Designing a minibinder for the chi subunit of DNA polymerase III

The target is the chi subunit of DNA polymerase III from Burkholderiaceae.

Target sequence: MTRIDFHTHVGIDAQRLNYACRLARKVYAAGETLCVIADDDLLRAFDAQLWTFSALDFIPHCRAEDAHATATPIILGAHGVDASAQQILLNLGTEIPPDFVRFTRLLEVVGAEEAQLHAARARYRFYRDRGYPIHMYQYSA

Starting binder sequence: MKKLKKLEYDKRFDILFLRFEDGKMVQYYIEDGKVSVQQRSYSEDDDYDDDEDENYVPPSTEEVKALLRENGADDILALIK

The predicted pose of the binder on its target:
């Protein structure tokens, strides 16, 4: 059964993207595989951030559409991307990922803005009501 | 009963966080007057690769109520039967 990790109150988007990069590093360091989903604007920002971040740590990643995606431990995609090879899903968006049950873990990275916390509460209740195991982490700078 | 270091309630998620002086943390979900353990015995330093201590017995509902009362959290205490 998919485990849901909520990382809440993670500041504004710049801090949230940096936090997501740290999670991606931990996934890679553990020898695990990750799919990151977001809308296109946020995904582009994350990709750019991860390139700067990865230059220090060499975190292999690519877009889900890339020819190398099947051999890449971290892929970036929009909703509905084919991520059947990845173990862990990271959600930067505000919607429930439709195929989250296929993953061993779902990482929810939620900012500190009221709208993001409100949307995350709806997702939290959805998972809670269905009996998924939830681990909650409040971000502290 | 272990000594409480910090008590925090997240109203957006209806989660009570209890942090004890020994470094243990426990999370409770509060709904319809009931207190349920969401995550027992974890560390704040462990935000990815945490291991719950399955042998840890978290404070019971009555112990939680006592901790809330002792710490002046009457608004949270009122949520629990």
């Amino acid at each position: 059964m998919t485990r849901i990790d909520f990382h809440t109150h993670v500041g504004i988007d710049a801090q949230r993207l940096n936090y997501a990069c740290r999670l991606a590093r931990k996934v890679y360091a553990a020898g695990e595989t990750l799919c990151v989903i977001a809308d296109d604007d946020l995904l582009r920002a994350f990709d750019a951030q991860l390139w700067t971040f990865s230059a220090l740590d060499f975190i292999p990643h690519c877009r889900a559409e890339d020819a190398h995606a099947t051999a890449t431990p971290i892929i970036l995609g929009a909703h509905g991307v084919d991520a059947s090879a990845q173990q862990i899903l990271l959600n930067l968006g505000t919607e429930i990922p439709p195929d989250f049950v296929r993953f061993t873990r779902l990482l929810e990275v939620v900012g500190a803005e009221e709208a993001q916390l409100h949307a995350a509460r709806a997702r939290y209740r959805f998972y809670r009501d269905r009996g998924y195991p939830i681990h909650m982490y409040q971000y502290s700078a | 009963m272990k000594k409480l270091k910090k008590l925090e309630y997240d109203k957006r998620f209806d989660i009570l966080f209890l942090r004890f002086e020994d470094g243990k943390m426990v999370q409770y979900y509060i709904e319809d007057g009931k207190v349920s353990v969401q995550q027992r015995s974890y560390s704040e330093d462990d935000d990815y690769d945490d291991d719950e201590d399955e042998n840890y017995v978290p404070p019971s509902t009555e112990e939680v109520k006592a901790l809330l009362r002792e710490n002046g959290a009457d608004d949270i205490l009122a949520l629990i039967k």

All structures and binding outcomes here are computed predictions, and none has been measured.

What does Y48D do to the starting design, whose loop residue Tyr48 rests against the target's Lys26, Val27, Ile88 and Arg105 and hydrogen-bonds to Glu32? It causes a large predicted loss, and the binder can no longer be placed reliably. Aspartate is probably too small to cover this patch, and it may repel Glu32.

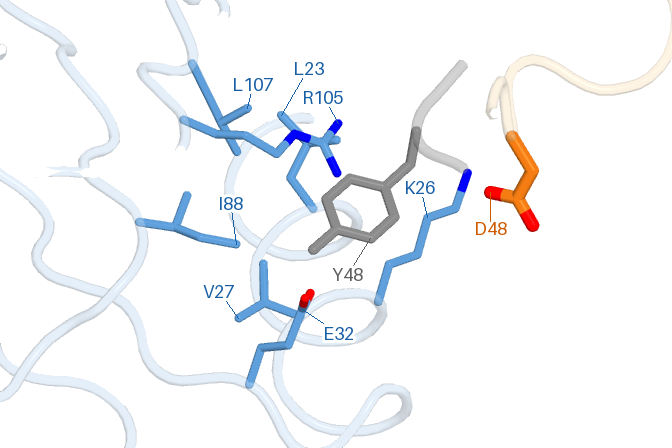
Y48D overlaid on the earlier pose, with the old side chain gray, the new one orange and target residues, including Lys26, Val27, Glu32 and Arg105, blue. In every panel, a dashed line is a polar contact in that particular model; the text follows the consensus of the predictions, so the two can differ.

How does R12D fare, reversing the charge of a loop arginine that pairs with the target's Glu114 and touches Leu117 and Arg121? Predicted affinity increases, and this becomes the working design. Asp12 hydrogen-bonds to the target's His9 and forms a salt bridge with Arg121, which the binder's Asp14 gives up. These partners may suit the loop better than Glu114.

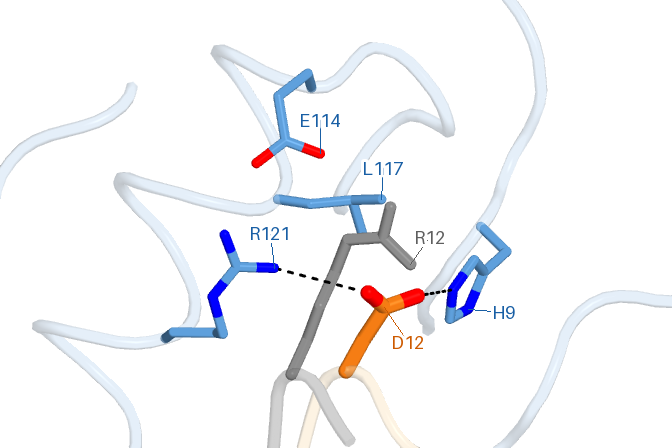
R12D with the target's His9, Glu114, Leu117 and Arg121.

What comes of E8S in the binder's first strand, where Glu8 only grazes the target's Gln138? Predicted affinity is about the same, so Glu8 stays. Ser8 gains a hydrogen bond to Gln138, perhaps worth little more than the bonds to water it replaces.

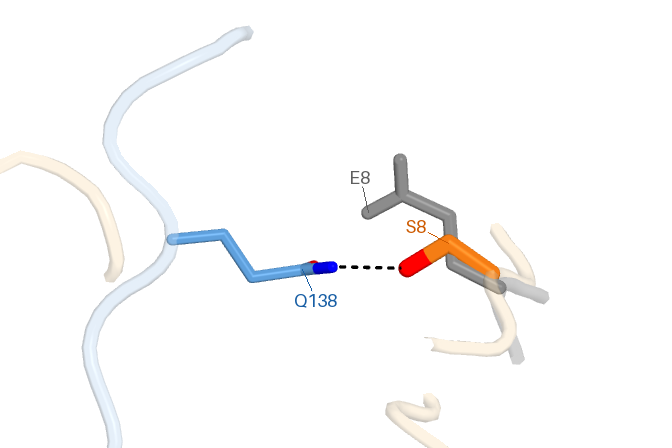
E8S beside the target's Gln138.

In the second strand, Ile15 leans on the target's Tyr124, so what follows from trimming it with I15V? The result is a predicted gain, and the substitution joins the working design. Val15 touches the target's Met136 instead, restoring a contact lost with R12D. The smaller side chain probably fits more comfortably there.

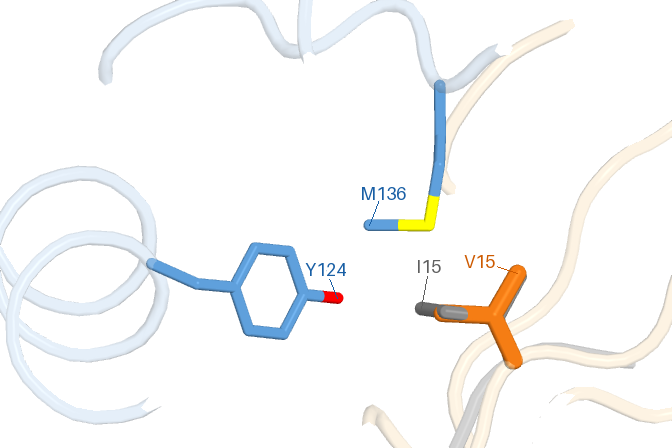
I15V with the target's Tyr124 and Met136.

What if F13Y adds a hydroxyl to the loop residue Phe13, which nestles among the target's Thr8, Leu117, Ala120, Arg121, Tyr124 and Met136? Predicted affinity holds steady, and Phe13 is kept. Tyr13 hydrogen-bonds to Thr8 and reaches the target's Phe6 but leaves Leu117 and Ala120, apparently an even trade.

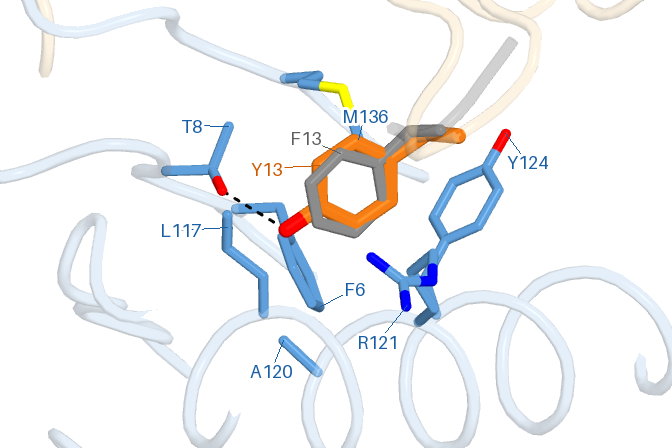
F13Y among the target's Phe6, Thr8, Arg121, Tyr124 and Met136.

How does the same pocket respond to F13L, which replaces the Phe13 ring with a branched aliphatic group? Predicted affinity decreases sharply, leaving no dependable model of the complex. Leucine is hydrophobic too, but probably cannot fill the space as a broad, flat ring does.

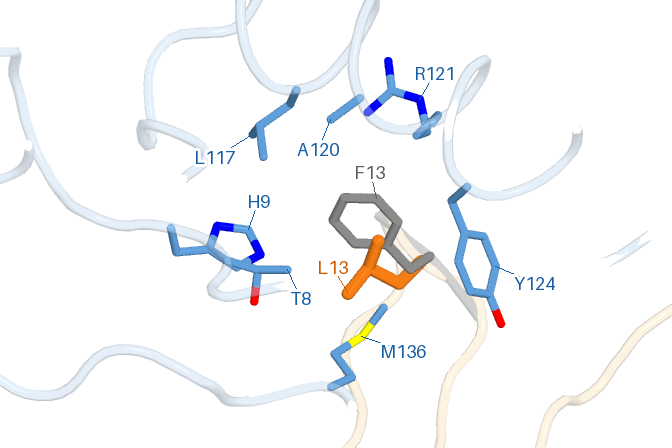
F13L overlaid on the earlier pose, near the target's Thr8, Leu117, Tyr124 and Met136.

What is the effect of D50Q, at a loop aspartate that pairs with the target's Arg3 and hydrogen-bonds to His135 and Tyr137? The prediction is essentially unchanged, and Asp50 remains. Gln50 only brushes Arg3 and His135, so the contacts do not explain why the change costs so little.

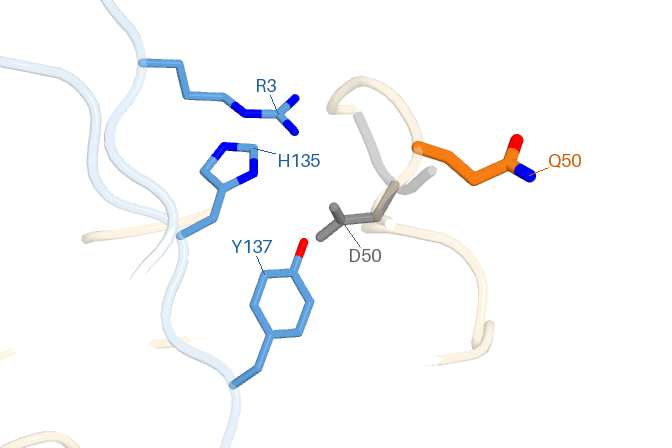
D50Q with the target's Arg3, His135 and Tyr137.

In the same loop, what happens when D47N neutralizes Asp47, which forms a salt bridge with the target's Lys26 and touches Tyr137? There is no clear predicted gain or loss, and the working design keeps Asp47. Asn47 hydrogen-bonds to the target's Tyr19 and Lys26 and touches His7 and Tyr137, which may offset the missing charge.

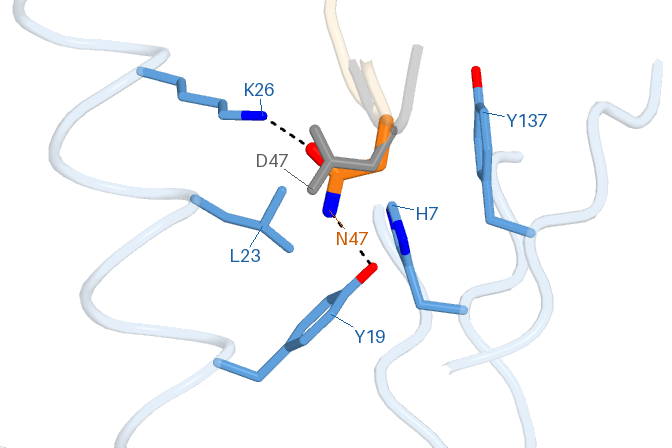
D47N with the target's His7, Tyr19, Lys26 and Tyr137.

What does Q38V do in the fourth strand, where Gln38 lies against the target's Tyr124 and Ile134 and hydrogen-bonds to that tyrosine? Predicted affinity decreases. Val38 keeps only the Ile134 contact. The binder's Tyr29 now touches Tyr124, but this seems not to make up for glutamine's reach and hydrogen bond.

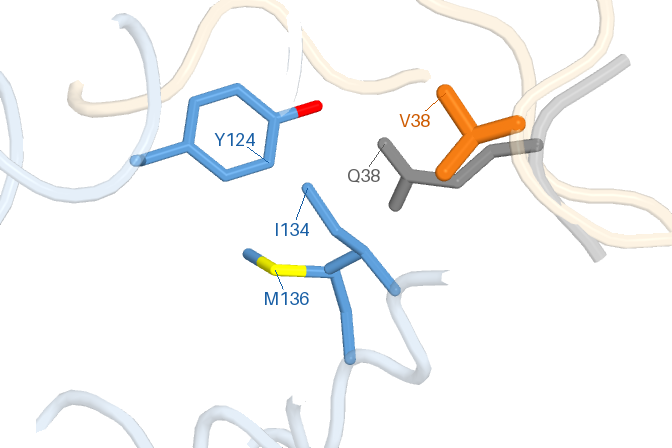
Q38V with the target's Tyr124, Ile134 and Met136.

How does V15L fare, lengthening the valine that sits against the target's Met136? It brings a predicted loss, so Val15 stays. Leu15 still touches Met136, but the binder's Phe17 no longer does. With valine ahead of both leucine and isoleucine, the likely explanation is that larger side chains disturb the packing here.

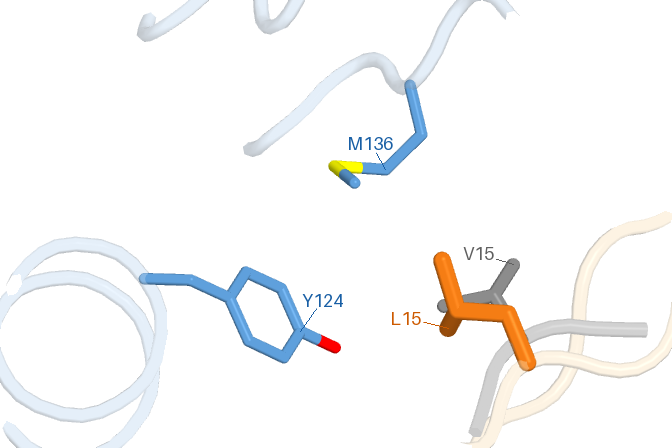
V15L with the target's Tyr124 and Met136.

What does Y48D do now that the working design carries Asp12 and Val15, with Tyr48 contacting the target's Lys26, Val27, Glu32 and Arg105? Predicted affinity decreases here too. Asp48 forms a salt bridge with Lys26 and a backbone hydrogen bond to the target's Tyr137, but loses the other three partners. A new charge pair seems a poor exchange for tyrosine's ring and hydroxyl.

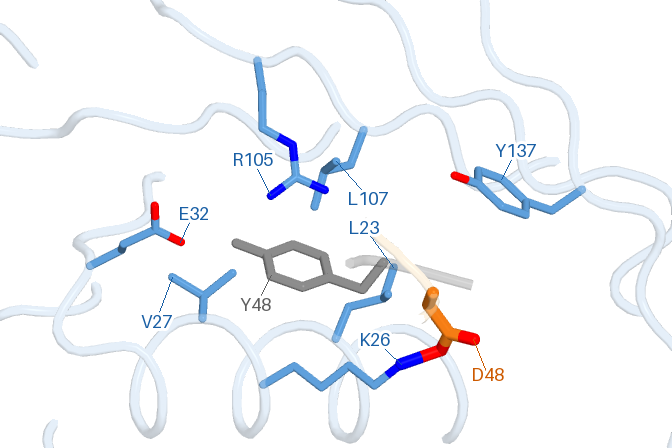
Y48D with the target's Lys26, Val27, Glu32, Arg105 and Tyr137.

What if F13Q puts an amide where Phe13 meets the target's Leu117, Ala120, Tyr124 and their neighbours? The predicted loss is large, and no trustworthy binding arrangement emerges. Glutamine would probably shed water to enter this largely nonpolar pocket without recovering the ring's packing.

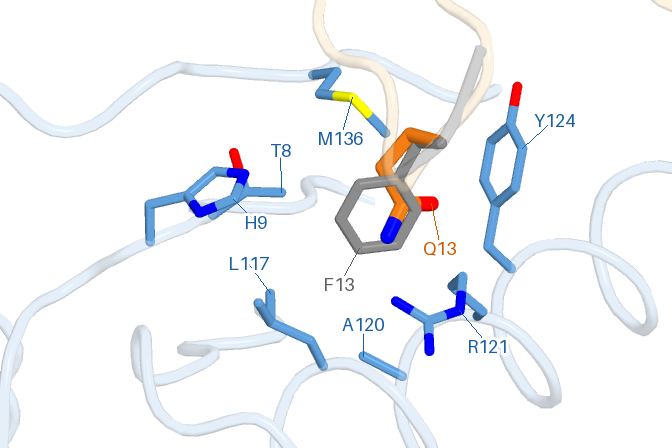
F13Q overlaid on the earlier pose, near the target's Leu117, Ala120, Tyr124 and Met136.

In the fourth strand, Gln39 touches and hydrogen-bonds to the target's His135, so what comes of making it acidic with Q39E? The design shows a predicted loss. Glu39 stays against His135 but lacks the hydrogen bond, possibly because a carboxylate cannot donate one as an amide can.

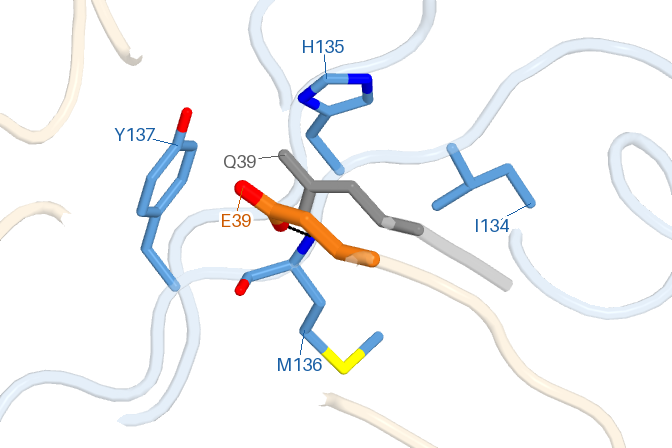
Q39E with the target's Ile134, His135, Met136 and Tyr137.

How does F13T fare, setting a small polar residue where Phe13 spans the target's pocket from Thr8 to Tyr124? Predicted affinity decreases steeply, and the binder's position becomes uncertain. Threonine likely leaves much of the pocket empty.

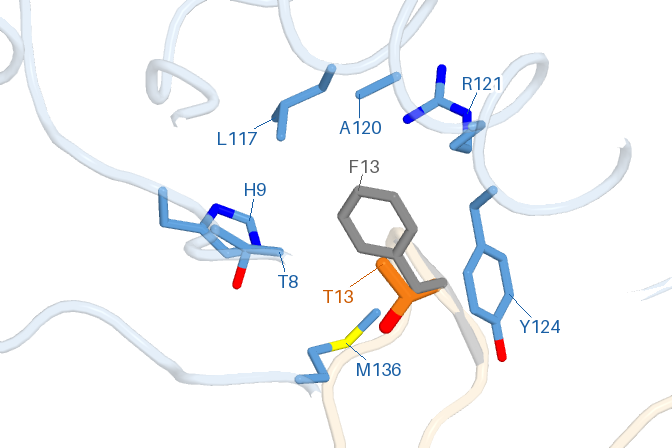
F13T overlaid on the earlier pose, near the target's Thr8, Ala120, Arg121 and Tyr124.

And what of F13V, which offers those same partners of Phe13 a nonpolar side chain shaped like threonine? This is another large predicted loss, with no convincing placement on the target. Only tyrosine has matched phenylalanine, suggesting that the pocket needs aromatic size and shape beyond simple hydrophobicity.

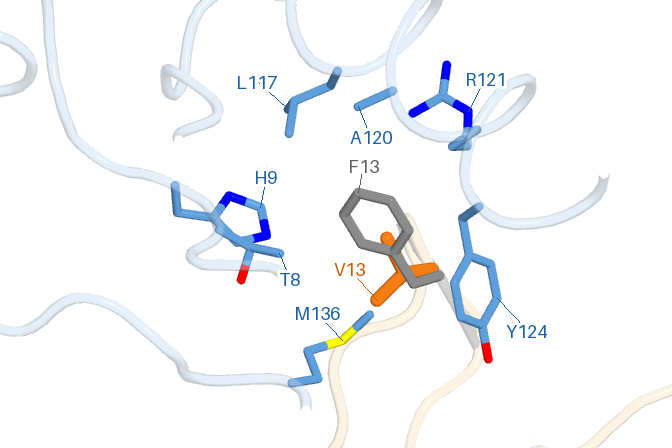
F13V overlaid on the earlier pose, near the target's Thr8, Leu117, Tyr124 and Met136.

What happens when Q38Y puts a ring in place of Gln38, which contacts the target's Tyr124 and Ile134? Predicted affinity decreases, and Gln38 stays. Tyr38 touches both and adds the target's Arg128, but the hydrogen bond to Tyr124 disappears, and the binder's Val15 parts from the target's Met136. Valine and tyrosine both forfeit that bond, which suggests it matters more than added contact.

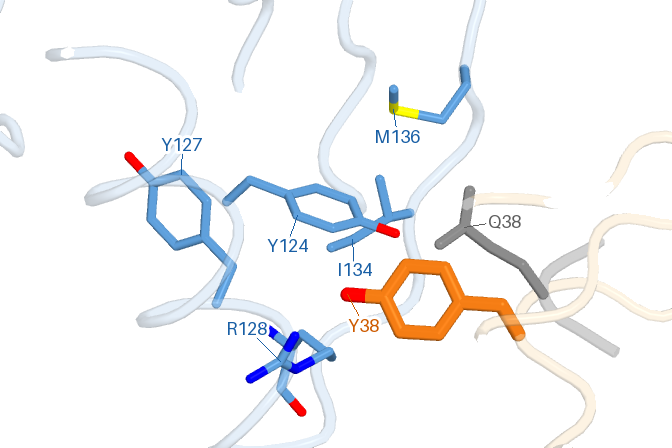
Q38Y with the target's Tyr124, Arg128, Ile134 and Met136.

What does Q39W do, swapping in a bulky indole where Gln39 hydrogen-bonds to the target's His135? It gives a predicted gain and enters the working design. Trp39 keeps that bond and spreads over the target's Arg3, Ile134 and His135, while the binder's Met25 and Gln27 also gain contacts with His135. Tryptophan probably helps by adding surface while remaining a hydrogen-bond donor, unlike glutamate.

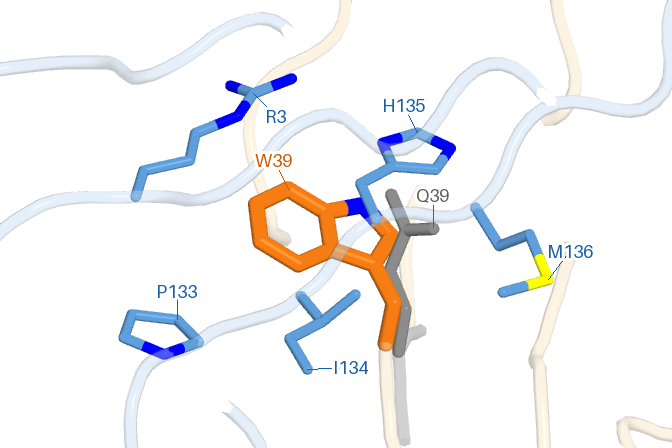
Q39W with the target's Arg3, Ile134 and His135.

The best design overall carries R12D, I15V and Q39W. Its complex is modelled with confidence, and it shows a large predicted gain over the start.

Its sequence: MKKLKKLEYDKDFDVLFLRFEDGKMVQYYIEDGKVSVQWRSYSEDDDYDDDEDENYVPPSTEEVKALLRENGADDILALIK

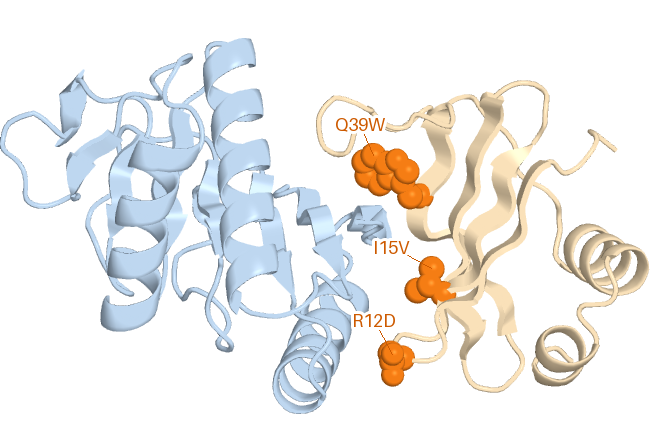
The whole final complex, with the target pale blue, the binder pale orange and the side chains from R12D, I15V and Q39W as orange spheres.

Against this target, the predictions favor two aromatic anchors on the binder. Position 13 needs phenylalanine or tyrosine in the pocket by the target's Tyr124 and Met136, and position 48 favors tyrosine against the target's Lys26, Val27, Glu32 and Arg105. Around these anchors, the preferred binder residues are aspartate at 12 for the target's His9 and Arg121, a compact valine at 15 for Met136, a hydrogen-bonding glutamine at 38 for Tyr124, and tryptophan at 39 to both cover and bond with His135.

The predictions argue against nonaromatic residues at binder position 13, aspartate at 48, larger aliphatic side chains at 15, and substitutions that give up the hydrogen bonds at 38 or 39. The acidic residues at 8, 47 and 50 appear less critical, since each accepts a neutral polar replacement with little change in predicted affinity.